Biochemist: A lone phenylalanine stands out among the leucines and valines of this site. The target is a 3-hydroxyisobutyrate dehydrogenase-like beta-hydroxyacid dehydrogenase from Burkholderiaceae, possibly just one domain of it: METGFCGPGLMGAPMIRHLLHAGHSVHLWNRTRAKAEALRAEGAHVVDTPRELAARCDAVLLCVADAAAVEQIVFGPAGLLDGGSRRGAPLARCLCRPRHAHG

The starting design is a 66-residue minibinder: QDSLRLELRGGGLFLLDSKNRKKASERYSTSGGKIYFIFRDEETGTYFVIVFANEETMKEFISLLQ

Modelled complex:
């Protein structure tokens, strides 16, 4: 199985290492390329764009600090979904659950 | 170890973090057949997104993490 990681933060690196130790192929992208390159020595592949991850991988994981990063990395140019039609819910709906307290 | 666990239930995907807290996401699809989920950790404000190439690879990946 080919697994991709976008923007591997603190939680991403332990999972990446777990997958590598189990013999799985891991592909990485990070806006700060040096962070992804640090894991190349552990056997990970580094790619140039999130789009490339989506093209190569069966599953891609992303952990980021804010909704703007999600918008850019997932839905933006060269993103995981490559600016394709948002056939699902708009990003705002996907990120917000209604807080319906009737009262 | 601090591993993430995923559970597919009732047409949604549930994420257990290292503190056994569950986060839920509705299933979303693209016209190209990809499936994706978006989770927000309300305590930290961080986002976790998973994109799968198709339903078969989604199920395989979830099984792998068990």
């Amino acid at each position: 199985m080919e697994t991709g990681f976008c923007g591997p933060g603190l939680m991403g690196a332990p999972m990446i290492r777990h997958l590598l130790h189990a013999g799985h192929s891991v592909h990485l992208w990070n806006r700060t390329r040096a962070k992804a390159e640090a894991l190349r020595a552990e056997g990970a592949h580094v790619v140039d764009t999130p789009r490339e991850l989506a093209a190569r991988c069966d599953a891609v994981l992303l952990c980021v600090a804010d909704a703007a990063a999600v918008e850019q990395i997932v839905f933006g140019p060269a993103g995981l979904l490559d600016g394709g039609s948002r056939r699902g819910a708009p990003l705002a709906r996907c990120l917000c659950r209604p807080r319906h307290a009737h009262g | 170890q601090d591993s993430l666990r995923l559970e597919l239930r009732g047409g949604g995907l549930f994420l257990l973090d290292s503190k056994n807290r569950k986060k839920a996401s509705e299933r979303y699809s693209t016209s190209g057949g990809k499936i994706y989920f978006i989770f927000r950790d309300e305590e930290t404000g961080t986002y976790f997104v998973i994109v799968f190439a198709n339903e078969e690879t989604m199920k395989e990946f979830i099984s792998l993490l068990q």

Structural biologist: That phenylalanine is the target's F75, in a helix beside a strand that pairs with the binder's sixth strand. All structures and binding effects here are computed predictions, not experimental measurements.

Biochemist: Does the A53K/L64I variant show enhanced affinity over the starting design?

Structural biologist: No, predicted affinity is comparable. Binder loop position 53 hydrogen-bonds to target D58 backbone to backbone, which lysine does as well as alanine. In the binder's helix, I64 keeps target H24 and adds M1, without evident benefit. The start remains our working design.

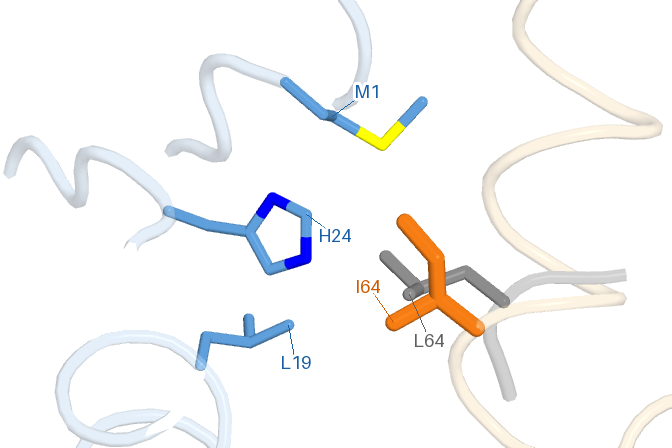
L64I near target M1, L19 and H24, with the old side chain gray, the new one orange and target residues blue. These views use one predicted model apiece and draw its polar contacts as dashes; the description keeps to bonds found in a majority of the models.

Biochemist: Could S29A/S31D weaken the interaction with the target?

Structural biologist: Unlikely; the model suggests it stays similar. S29, in the binder's fourth strand, only grazes target R87 and G88, and alanine makes no lasting contact. Neither does loop position 31, before or after. We keep neither substitution.

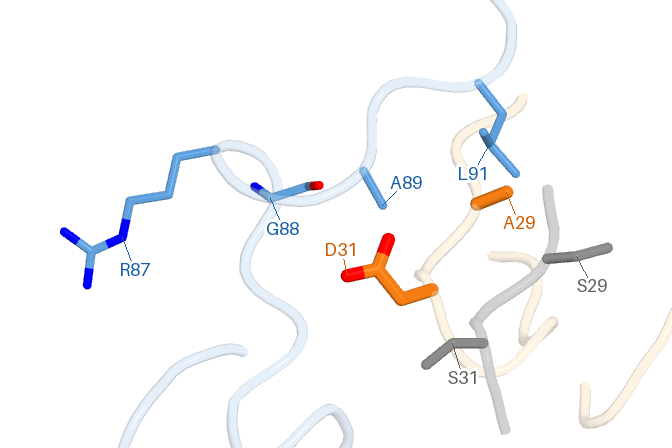
S29A/S31D with target R87, G88, A89 and L91.

Biochemist: What happens to affinity when L13P/Y47P is introduced?

Structural biologist: Predicted affinity falls sharply, and the model cannot place the binder reliably. Y47, in the pairing strand, shares a backbone hydrogen bond with target V64 and lies against D66, A67, V70 and L95. Proline lacks both the amide hydrogen and the aromatic ring. L13 is outside the interface, but proline there could disturb the binder's second strand.

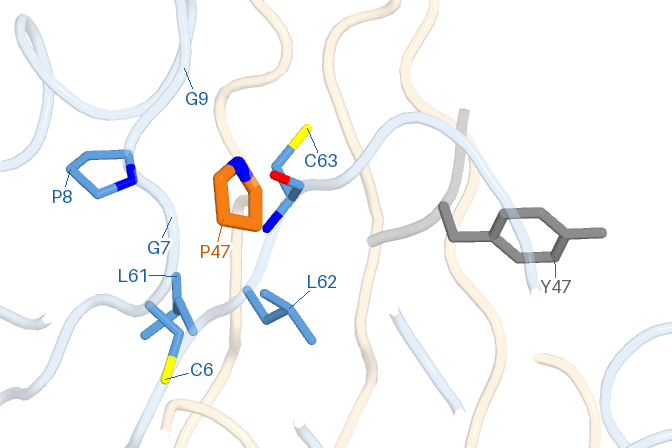
Y47P overlaid on the earlier design's pose, with target C6, G7, P8, G9, L61, L62 and C63.

Biochemist: Does L4M/I38T/E60Q improve on the working design?

Structural biologist: No, predicted affinity is diminished. I38, in the binder's fifth strand, touches target F75, L91 and L95, whereas the smaller, polar threonine reaches only L95. That loss of hydrophobic contact is a plausible cause. However, binder loop residue 4 also moves from target M15 to M11, while Q60 stays on M1. Binder K34 loses its hydrogen bond to the backbone of target A54, and V49 loses V74.

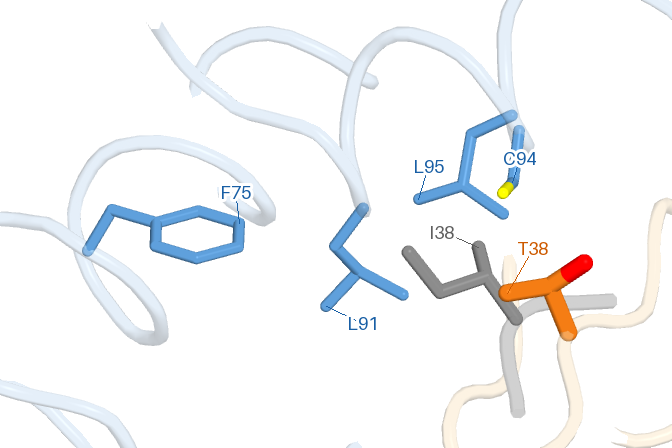
I38T with target F75, L91, C94 and L95.

Biochemist: Could V49Y/V51R/A53D weaken the interaction?

Structural biologist: Yes, it likely weakens it greatly, and no dependable complex emerges. Binder V49 and V51 pair with the backbone of target L62 and V60. The V49 side chain meets L62, V70 and V74, and V51 meets L80. A bulky ring and a charge probably suit these greasy spaces poorly, and aspartate at 53 could repel target D58.

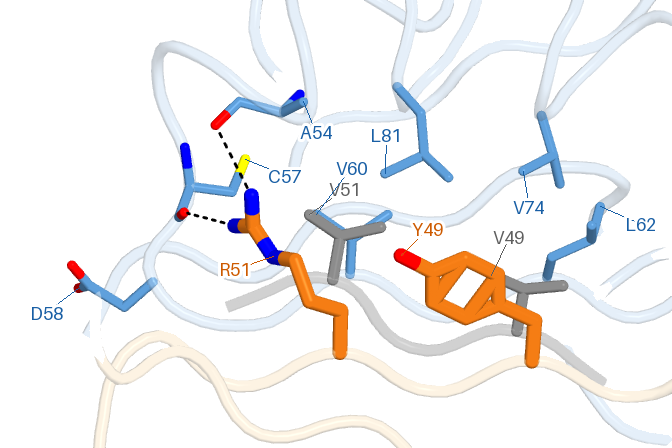
V49Y/V51R with target A54, C57, D58, V60, L62, V74 and L81.

Biochemist: What does Y36I/V49W do to affinity?

Structural biologist: It drops steeply in the prediction. W49 keeps valine's partners, but the binder shifts, perhaps to accommodate the larger ring. In the fifth strand, Y36 lay against target F75 and L81; isoleucine only brushes L81 and L95. Binder Y28 gains target L95, while K34 loses its hydrogen bond.

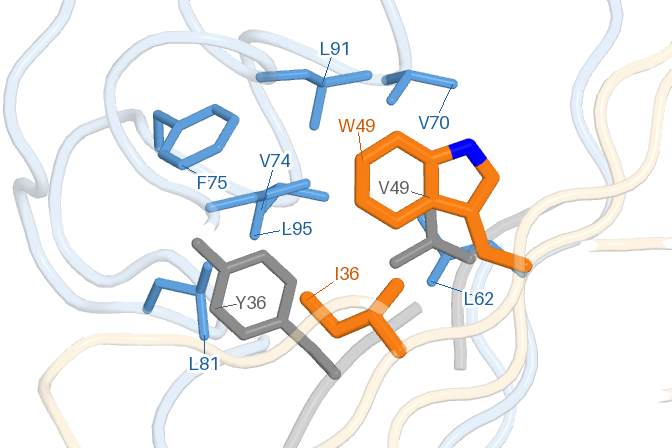
Y36I/V49W with target L62, V70, V74, F75, L81, L91 and L95.

Biochemist: Does I38L/I50T/F61L enhance affinity?

Structural biologist: No, predicted affinity is greatly diminished, with no trustworthy binding arrangement. Leucine reshapes the side chain facing target F75, L91 and L95. Threonine adds polarity to the pairing strand, where I50 skims target V60 and L61. Binder F61, in the helix, covered target M1, T3, A59 and L61. This variant cannot tell us which substitution is responsible.

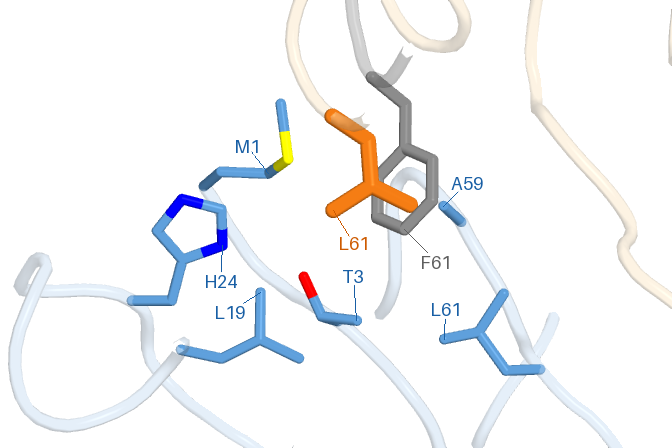
Binder F61L with target M1, T3, L19, H24, A59 and L61.

Biochemist: Could V49L/F52H weaken binding?

Structural biologist: Yes, probably severely; the model finds no convincing fit. Leucine is longer than valine and less suited to strands, so it may crowd target L62, V70 and V74. Histidine puts a polar ring where F52, at the end of the pairing strand, rests on target A59. Either could matter.

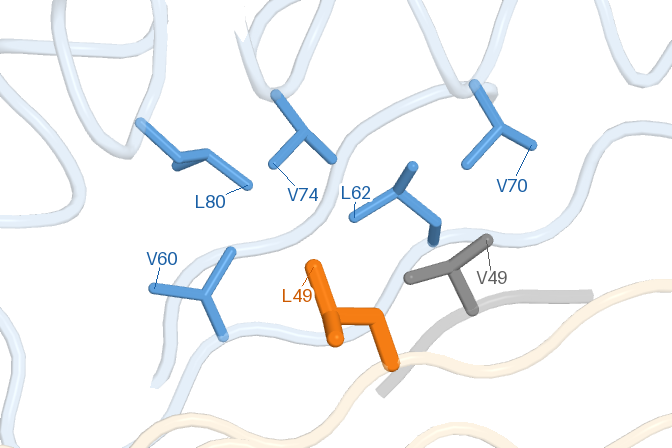
V49L with target V60, L62, V70, V74 and L80.

Biochemist: What happens to affinity with Y36F/E60D?

Structural biologist: Computed affinity holds steady. F36 retains target F75 and L81, suggesting that tyrosine's hydroxyl is dispensable. The shorter D60 in the binder's helix scarcely reaches target M1, and binder K34 loses its hydrogen bond, at no apparent net cost. The working design is still the start.

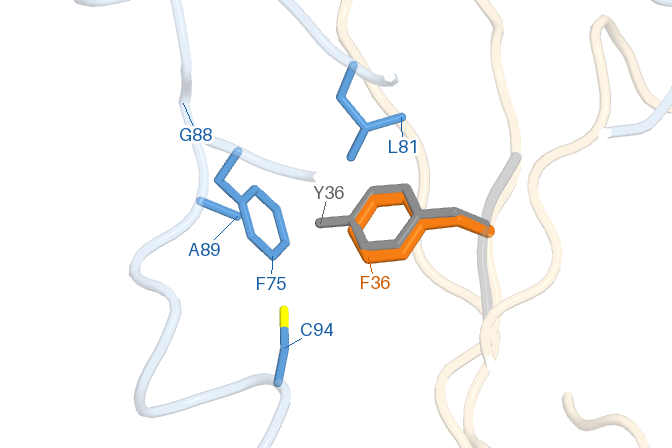
Y36F with target F75, L81, G88, A89 and C94.

Biochemist: Does S31D/Y36W/T57A show enhanced affinity?

Structural biologist: Yes, predicted affinity is enhanced. W36 keeps target F75 and L81 and extends to G88 and C94. D31 lightly touches target S85 and R86, and A57, in the binder's helix, stays against D58. Binder V49 loses target V74, and F61 loses T3. The broader ring is an appealing explanation, though it is not tested alone. All three substitutions enter the working design.

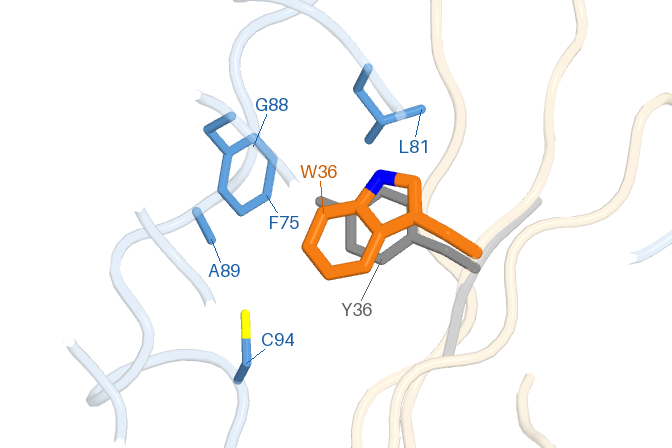
Y36W with target F75, L81, G88, A89 and C94.

Biochemist: Could S29W/K34I/F52Y weaken the interaction?

Structural biologist: Yes, it is expected to weaken it greatly, and the binder's placement becomes uncertain. S29 has no persistent target contact, and fifth-strand K34 now lies against target L81. Tyrosine adds a hydroxyl to the ring beside target A59, perhaps without a partner for it. The old contacts do not single out a cause.

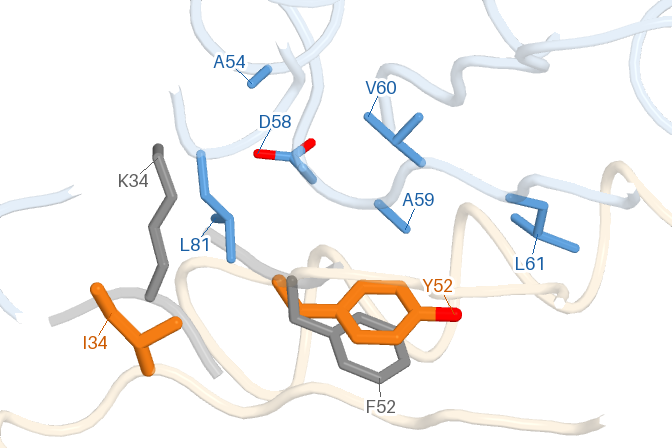
K34I/F52Y overlaid on the earlier design's pose, with target A54, D58, A59, V60, L61 and L81.

Biochemist: What happens to affinity when F48Y/F61L is introduced?

Structural biologist: Predicted affinity rises. In the pairing strand, residue 48 moves from target L61 to M11 and C63. The binder's new L61 keeps target M1 but gives up A59 and L61. Meanwhile binder I50 settles against target L61, and V49 regains V74. The smaller helix residue may let the strand seat better, though the credit belongs to the pair. Both join the working design, so F61L's earlier result evidently depended on its context.

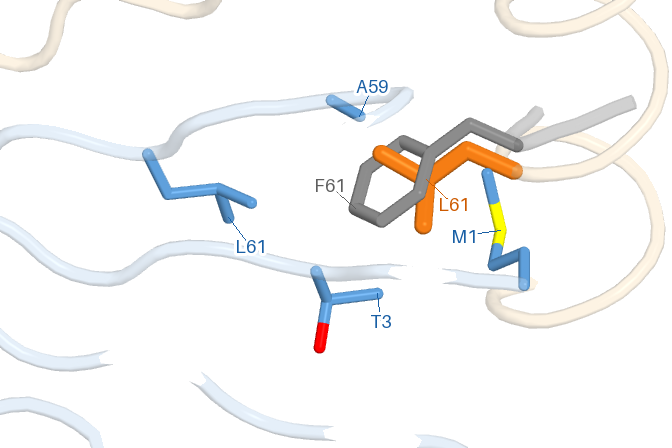
Binder F61L with target M1, T3, A59 and L61.

Biochemist: Does R40W/Y47V/I50Y improve affinity?

Structural biologist: No, the model has it much diminished. In the fifth strand, tryptophan removes a positive charge near target R99, touches C94 and hydrogen-bonds to its backbone. But V47, while still paired with target V64, keeps only V70 of tyrosine's other partners. Y50 stays on target L61. The binder shifts: E26 gains C94, W36 trades F75 for V74, L4 loses M15, and V49 loses V70. The gains apparently cannot offset the losses.

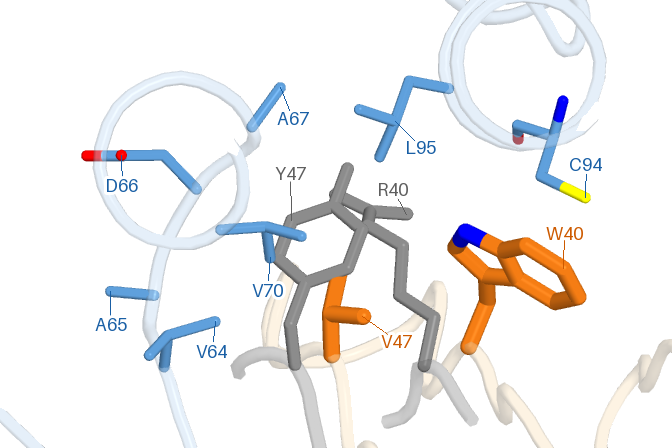
R40W/Y47V with target V64, A65, D66, A67, V70, C94 and L95.

Biochemist: Could T30Y/K34L/Y47R weaken binding?

Structural biologist: Yes, likely by a wide margin, with no reliable complex predicted. Tyrosine adds bulk where fourth-strand T30 meets target L81. Leucine cannot make the side-chain hydrogen bond to target A54 that K34 has regained. Arginine brings a charge to the largely nonpolar surface around target A67, V70 and L95. Each could contribute.

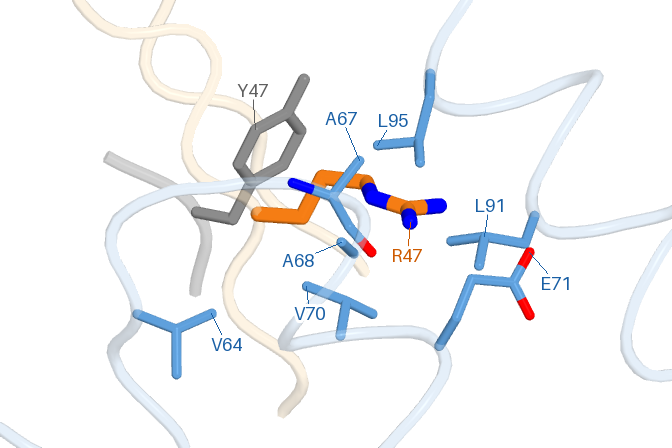
Y47R overlaid on the earlier design's pose, with target V64, A67, A68, V70, E71, L91 and L95.

Biochemist: What does I50D/A53I/A57I do to affinity?

Structural biologist: Predicted affinity falls heavily, and the docking is unresolved. Aspartate would put a charge against the target's hydrophobic L61. Binder A53 and A57 both adjoin target D58, where branched side chains might crowd. Lysine was tolerated at 53, so size alone is unlikely to be the problem there.

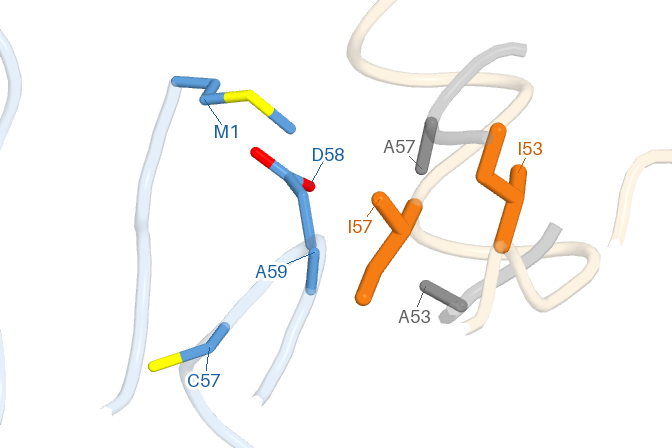
A53I/A57I overlaid on the earlier design's pose, with target M1, C57, D58 and A59.

Biochemist: Does E26N/I38Q/L61F show enhanced affinity?

Structural biologist: No, computed affinity is diminished. Binder loop position 26 stays clear of the target. I38 now sits against target C94 and L95, whereas polar glutamine only skims V70 and L95, and binder Y47 loses L95 too. Restoring F61 recovers target T3 and A59 alongside M1. I suspect the thinner packing around L95, but the reversion could also contribute.

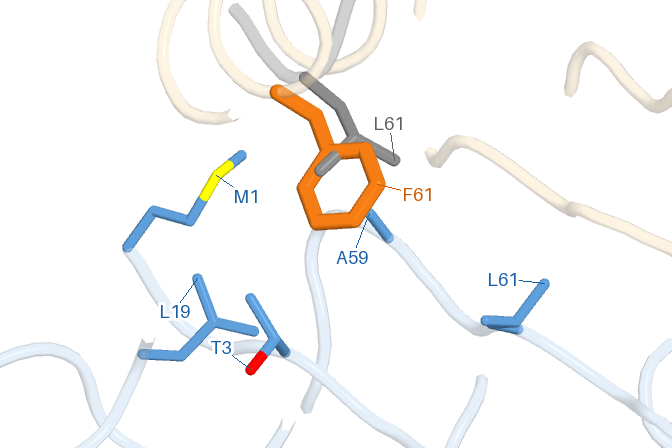
Binder L61F with target M1, T3, L19, A59 and L61.

Biochemist: Could N20G/K34R weaken the interaction?

Structural biologist: Yes, it likely weakens it. R34 touches target A54 without lysine's hydrogen bond, and binder L64 loses target L19. That bond has disappeared before without penalty, so it is an incomplete explanation. Binder position 20 makes no lasting target contact, though glycine might loosen its loop.

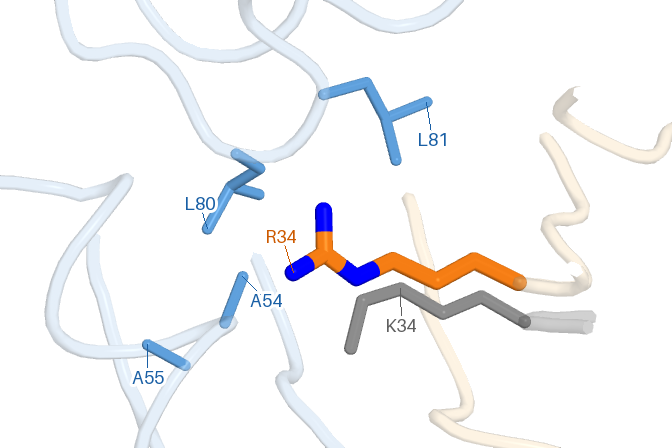
K34R with target A54, A55, L80 and L81.

Biochemist: What happens to affinity with E42N/F52Y?

Structural biologist: It falls dramatically in the model, leaving no credible bound arrangement. E42 is in a binder loop without sustained target contact, so suspicion rests on the added hydroxyl near target A59. That fits the other variants with a more polar ring at 52, although none changes it alone.

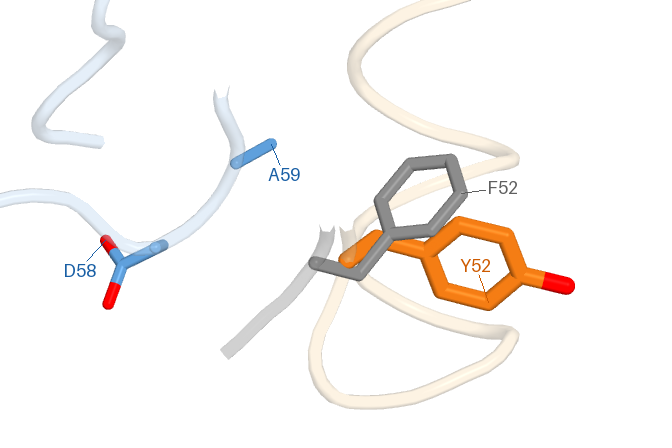
F52Y with target D58 and A59.

Biochemist: Which design is best overall?

Structural biologist: The one carrying S31D/Y36W/F48Y/T57A/F61L. It is predicted to bind far better than the start, with a confidently modelled interface: QDSLRLELRGGGLFLLDSKNRKKASERYSTDGGKIWFIFRDEETGTYYVIVFANEEAMKELISLLQ

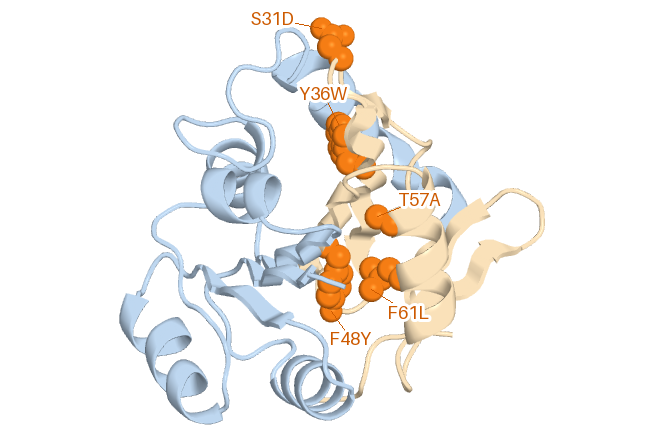
The final complex, with the target pale blue, the binder pale orange and side chains that differ from the start as orange spheres.

Biochemist: So what does this target want from a binder?

Structural biologist: The predictions favor a strand whose residues 47, 49, 51 and 53 pair with the backbone of target V64, L62, V60 and D58. Along it, they favor tyrosine at 47 against A67, V70 and L95, compact valines at 49 and 51, nonpolar isoleucine at 50 and phenylalanine at 52. Tyrosine at 48 does well together with leucine at 61.

On the neighboring strand, they favor an aromatic residue at 36, with tryptophan in the best design covering target F75, L81 and P90. They also favor keeping isoleucine at 38, against C94 and L95, and lysine at 34. Binder L4, L64 and L65 complete the hydrophobic contact around target M15, L19 and H24.

They argue against proline or charge in the pairing strand, anything larger than valine at 49, and more polar side chains at 38 or 52. Because the substitutions all come in groups, these preferences remain inferences.